The site on Klebsiella lipoprotein YedD considered here posed a problem of mixed chemistry. Its strands and loops placed tryptophan, methionine and aliphatic side chains among arginines and acidic residues, so a binder had to cover nonpolar surface while accommodating charges of both signs.

Target sequence: MMKKIVMAGALLTLAGCVQVDTYEAVVKAPAPAGLEGFWQSKGPQSAMVSPEAIATFIVTKDGDTLDCRQWQRVIAEPGKLMNRDNQVYNVTSSLDIYPIERNGNTLEYDRMTLTRVERLTPECEQAWKKNQTVSTTAQ

Starting minibinder, 77 residues: GGKIYRMRTPPAKFDWELAEAVAEFMREKVGAEPLIQDPLPSSDPNIVLFLFKTDRGVFLVRVYLEEEPFLVEIEEL

A model of the two together, with the target as the first chain:
Amino acid sequence: MMKKIVMAGALLTLAGCVQVDTYEAVVKAPAPAGLEGFWQSKGPQSAMVSPEAIATFIVTKDGDTLDCRQWQRVIAEPGKLMNRDNQVYNVTSSLDIYPIERNGNTLEYDRMTLTRVERLTPECEQAWKKNQTVSTTAQ
Amino acid sequence: GGKIYRMRTPPAKFDWELAEAVAEFMREKVGAEPLIQDPLPSSDPNIVLFLFKTDRGVFLVRVYLEEEPFLVEIEEL
Repeated sequence: MMKKIVMAGALLTLAGCVQVDTYEAVVKAPAPAGLEGFWQSKGPQSAMVSPEAIATFIVTKDGDTLDCRQWQRVIAEPGKLMNRDNQVYNVTSSLDIYPIERNGNTLEYDRMTLTRVERLTPECEQAWKKNQTVSTTAQ
Repeated sequence: GGKIYRMRTPPAKFDWELAEAVAEFMREKVGAEPLIQDPLPSSDPNIVLFLFKTDRGVFLVRVYLEEEPFLVEIEEL
């Protein structure tokens, strides 16, 4: 027996999206306590892809980030942390805006659950090094 | 080889999104249930290459990135 549905319709947001004008205009926020470090996806990205499909998210103390996703290709995007309305976001250089929610030792990011790790994959380490200024220190 | 299936998919930011689109196509059109898809090295930066291992065999997947929507060729090995 189907009861009458009293749903008041979907609460579809009319304008709930966070927006930025340009990447350069984003004011970089320092990392909140506990957010600095290396974060990596746990398990496969879907039931259909191999464990080599890894999402890595890097956060520096100063709020610089790297969103590094690897499988067949390594696709790495630098970003900035941004505070808006008591919510921390990563704003990537291609203007994707992802809310970040930390729950103890896990991080919710772009619908993925990440955990803190001590080492980067070789691929994302290489991408991270490319993102940084080459040291002028000689051997 | 074997039979080649073709599909088109919108550009995706990440390669596993392409793999998911392929898996959905193969499930619907071929009835092949995905077990795992593995990346393969590609000598052409405009071609994403991976294996699509299924309960019905192994397929070689080529995703051509140069034009939109992406052309995908799925070759039964």

All structures were generated by a model, and the effects on binding were predicted from those interfaces rather than measured. Each mutant was made from the best design so far and compared with it.

Binder mutation D15→G greatly reduced predicted binding. In the first helix, the aspartate had rested against target W71, Q72 and R73, forming a salt bridge with R73 and a hydrogen bond to its backbone. The mutant could not be placed reliably, probably because glycine had no side chain to supply these interactions.

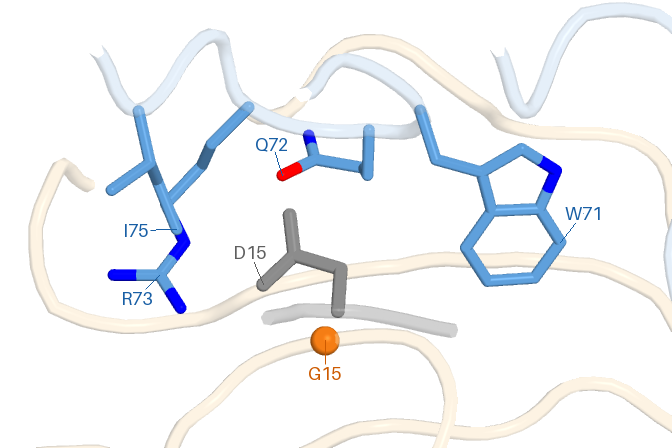
D15→G overlaid on the earlier design's pose, with the old residue in gray, the new in orange, and target W71, Q72 and R73 in blue. The close-ups each come from a single predicted structure, whose polar contacts are dashed; the description keeps to bonds found in a majority of the models.

With K13→I, the binder was far less likely to bind, by the model. This loop lysine had formed salt bridges with target E77 and D96 and a hydrogen bond to S94. No dependable pose emerged with isoleucine, suggesting that a hydrocarbon was a poor substitute for a positive charge beside this acidic patch.

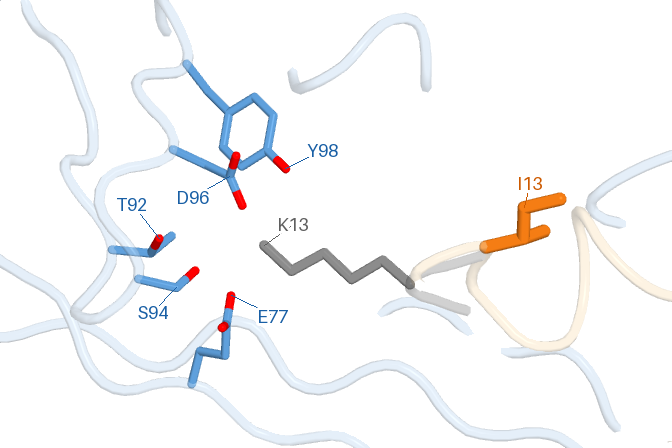
K13→I overlaid on the earlier design's pose, near target E77, S94 and D96.

Predicted affinity was much lower for D15→W. The binder's position became uncertain, leaving no trustworthy contacts to compare with the aspartate's hold on target R73. Since both glycine and tryptophan fared badly, the missing carboxylate seemed a likelier cause than size alone.

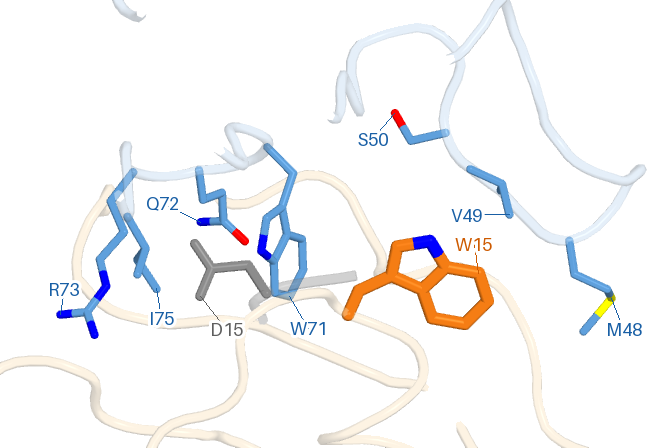
D15→W with target W71, Q72 and R73.

Q37→V, in the binder's second strand, improved predicted binding and was carried forward. Valine kept the glutamine's packing against target M48 and W71 and its backbone hydrogen bond with M48, though not the one with S50. Binder E20 also gained contact with target M48. A compact, nonpolar residue that favors strands plausibly suited this greasy surface better than an amide.

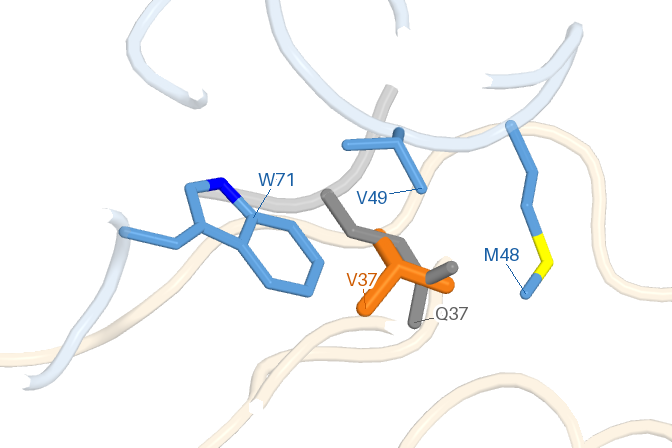
Q37→V with target M48, V49 and W71.

The model rated K13→D much less likely to bind. Lysine had lain against target I75 and E77 and paired with the charges of E77 and D96, whereas the mutant had no reliable placement. Repulsion between the new aspartate and those acids was a reasonable explanation.

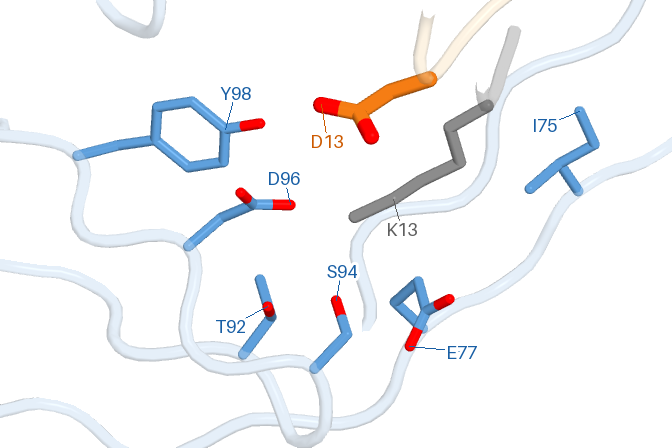
K13→D with target I75, E77 and D96.

F14→S gave a much higher predicted affinity and was kept. In the loop before the first helix, phenylalanine had touched target R69 and I75; serine touched only R69. Binder E17 gained a salt bridge with target R69, while binder K13 lost its contacts with target R73, I75 and E77 and settled against R69 and D96. Removing the ring may have let the neighboring charges arrange themselves more favorably.

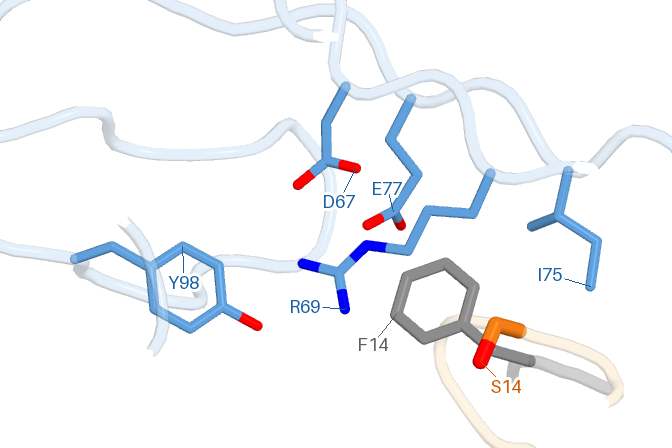
F14→S with target R69, I75 and E77.

Predicted binding was essentially unchanged by K13→R, so lysine stayed. Arginine retained the salt bridge with target D96 and added both a salt bridge to D67 and a hydrogen bond to its backbone. It also brought its charge close to target R69, which may have offset those gains.

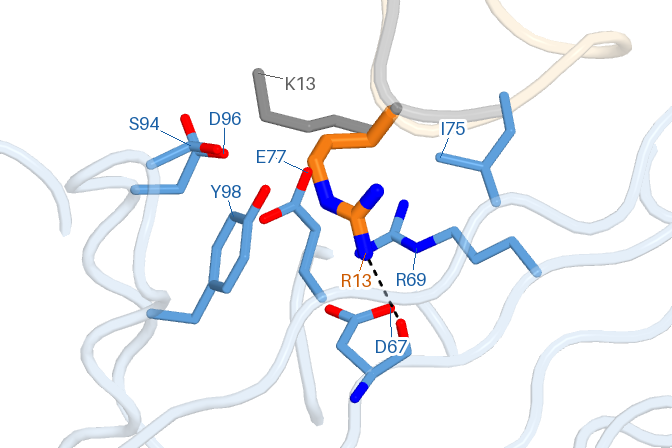
K13→R with target D67, R69 and D96.

L65→W lowered predicted affinity. The loop leucine had leaned on target R73, which tryptophan only grazed. Binder L40 lost its backbone hydrogen bond to target Q72, and binder K13 and D15 lost packing against target D96 and Q72, respectively. The larger ring appeared to disturb the fit beyond its own position.

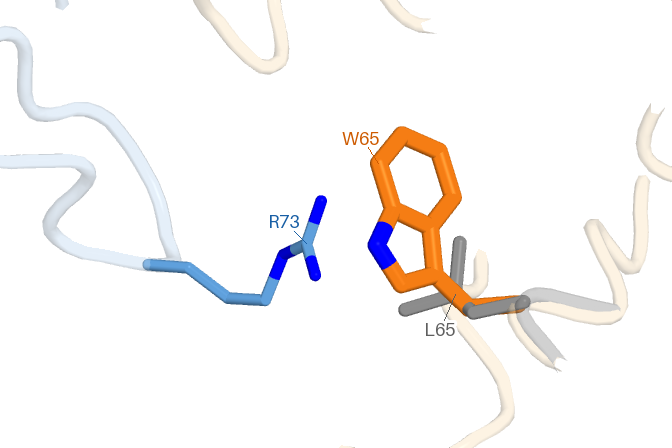
L65→W near target R73, with the old binder overlaid on the new pose.

The L18→F mutant was far less likely to bind, according to the model. Both side chains at this first-helix position scarcely reached target R73, although the mutation cost binder L65 its contact with that arginine. Crowding within the binder was possible, but the contacts did not explain so large an effect.

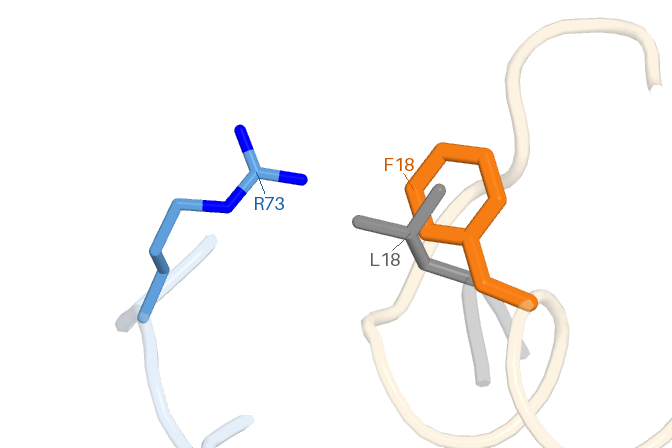
L18→F with target R73.

E66→D left predicted affinity about where it was and was not retained. Neither acid made lasting contact with the target from this loop, so shortening the side chain presumably mattered little to the interface.

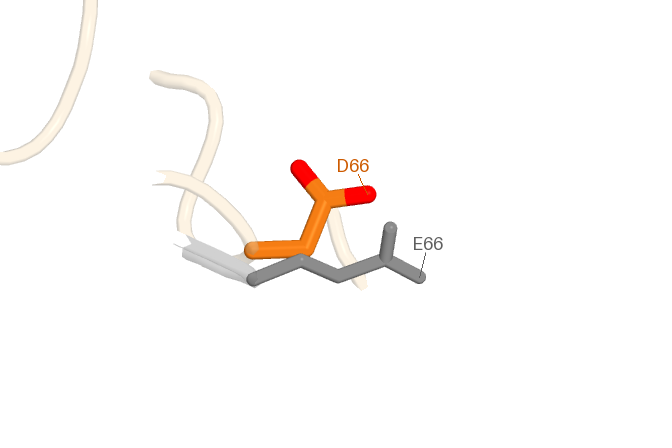
E66→D, with no target residue near enough to be drawn.

For E20→V, predicted binding was reduced. From the first helix, glutamate had touched target M48 and formed a hydrogen bond with S46. Valine preserved only the methionine contact, suggesting that the polar tip was useful, although valine's poorer fit to helices could also have contributed.

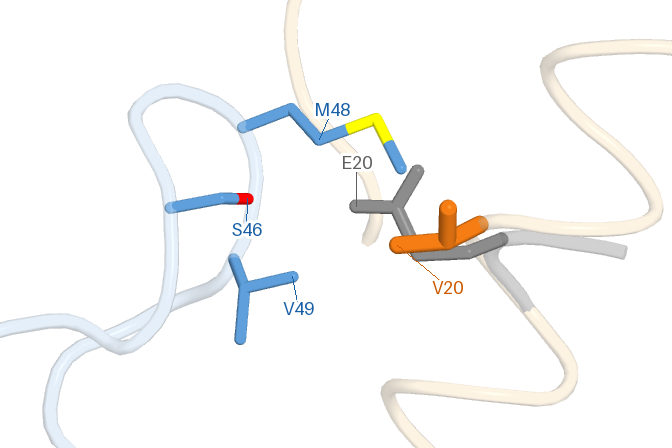
E20→V with target S46 and M48.

K13→Y made binding less likely, by the model. Tyrosine still lay against target D96 but replaced the salt bridge with a hydrogen bond and no longer touched R69. Binder D15 also lost contact with target Q72. A neutral donor apparently made up for only part of what the charge had provided.

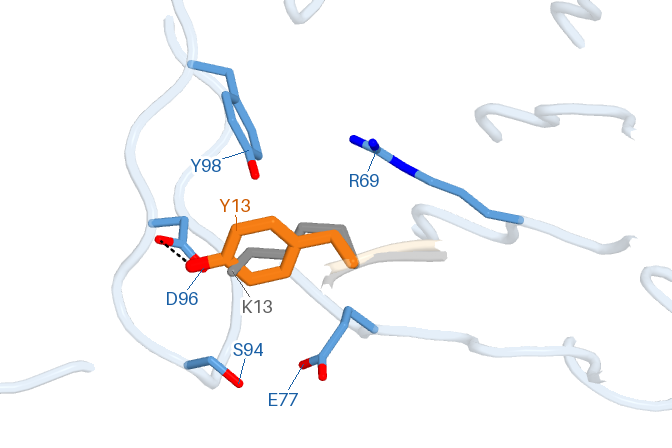
K13→Y with target R69 and D96.

Predicted affinity held roughly steady with S42→R, which was not carried forward. The loop serine had hardly reached target Q72, whereas arginine lay against it and formed a hydrogen bond. Binder D15 meanwhile lost its packing against that glutamine, so one interaction may simply have been traded for another.

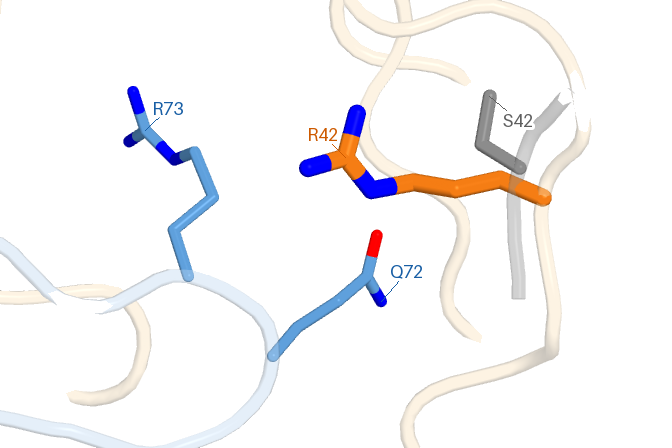
S42→R with target Q72 and R73.

I36→K raised predicted affinity and became part of the best design so far. In the second strand, isoleucine had only brushed target M48, while lysine donated a hydrogen bond to the backbone of target A47. The benefit may have come from replacing an underused hydrophobic group with a flexible polar one.

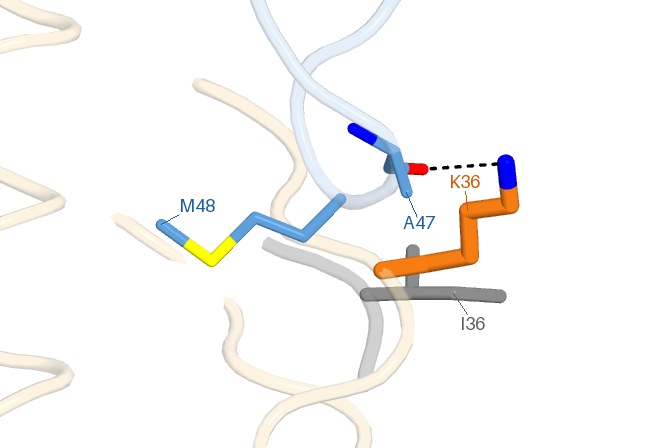
I36→K with target A47 and M48.

K13→D, now in a binder carrying S14 and K36, reduced predicted binding. Aspartate formed a hydrogen bond with target Y98 but gave up the salt bridge and sat near target E77, D96 and D110. This arrangement supported the inference that the patch favored a positive partner.

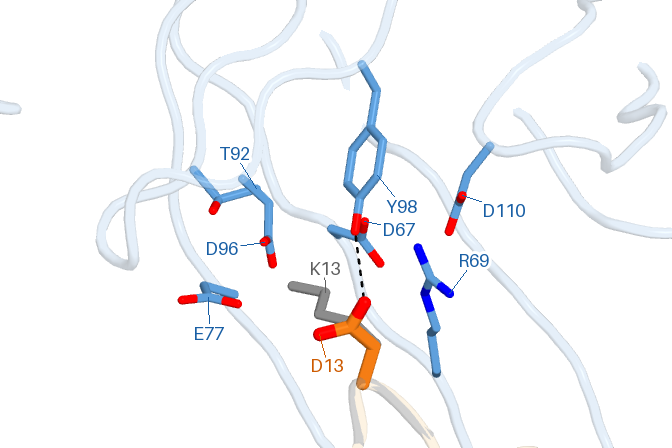
K13→D with target E77, D96, Y98 and D110.

V48→L made little difference to predicted binding, and valine was retained. Either residue could rest on target Q72 and R73 from the third strand, suggesting room for an extra carbon. Binder K13 lost contact with target R69 and binder K36 lost its hydrogen bond to target A47, so neither interaction seemed essential.

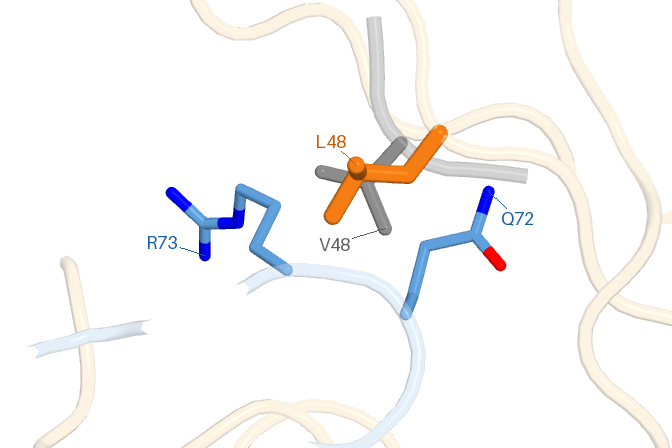
V48→L with target Q72 and R73.

With F50→D, predicted affinity was far lower. This third-strand phenylalanine had packed against target W71, and the model found no convincing bound arrangement for the mutant. Aspartate probably both removed the aromatic contact and put a charge in nonpolar surroundings.

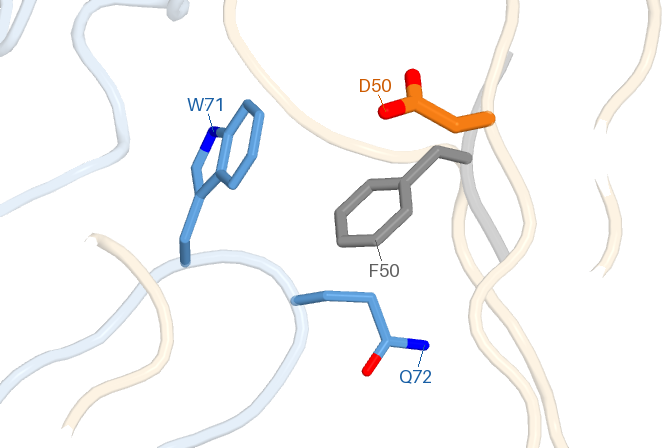
F50→D overlaid on the earlier design's pose, near target W71 and Q72.

The best design overall carried F14→S/I36→K/Q37→V. Its interface was modelled with confidence, and its predicted affinity was much higher than that of the starting design.

Final sequence: GGKIYRMRTPPAKSDWELAEAVAEFMREKVGAEPLKVDPLPSSDPNIVLFLFKTDRGVFLVRVYLEEEPFLVEIEEL

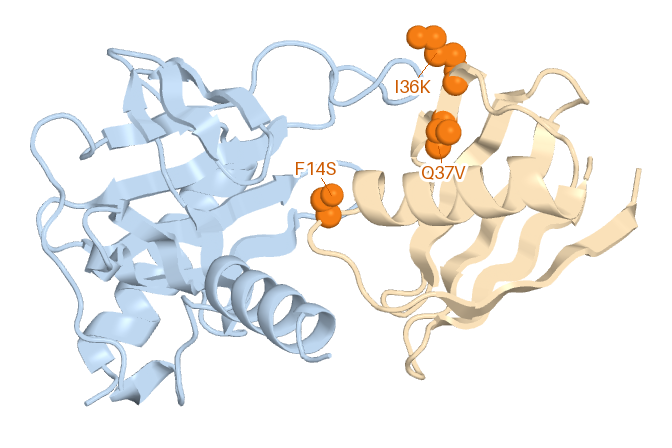
The whole final complex, with the target in pale blue, the binder in pale orange, and the side chains of F14→S/I36→K/Q37→V as orange spheres.

The predictions favored a nonpolar center bordered by matched polar groups. Binder A19, V37, P39 and F50 gathered around target W71, with binder A23 and V37 covering target M48. Binder W16 reached across target V49, I54, R69, W71 and their neighbors, although its importance was not tested by mutation. Around this center, the model preferred aspartate at binder position 15 for target R73, lysine or arginine at 13 for target D96, and glutamate at 20 for target S46. It also favored serine over phenylalanine at binder position 14 and lysine over isoleucine at 36, while tolerating the mutations tried at 42, 48 and 66. The binder changes to avoid, by these predictions, were removing the charges at 13, 15 or 20, placing an acid at 13 or 50, and enlarging L18 or L65 to an aromatic residue.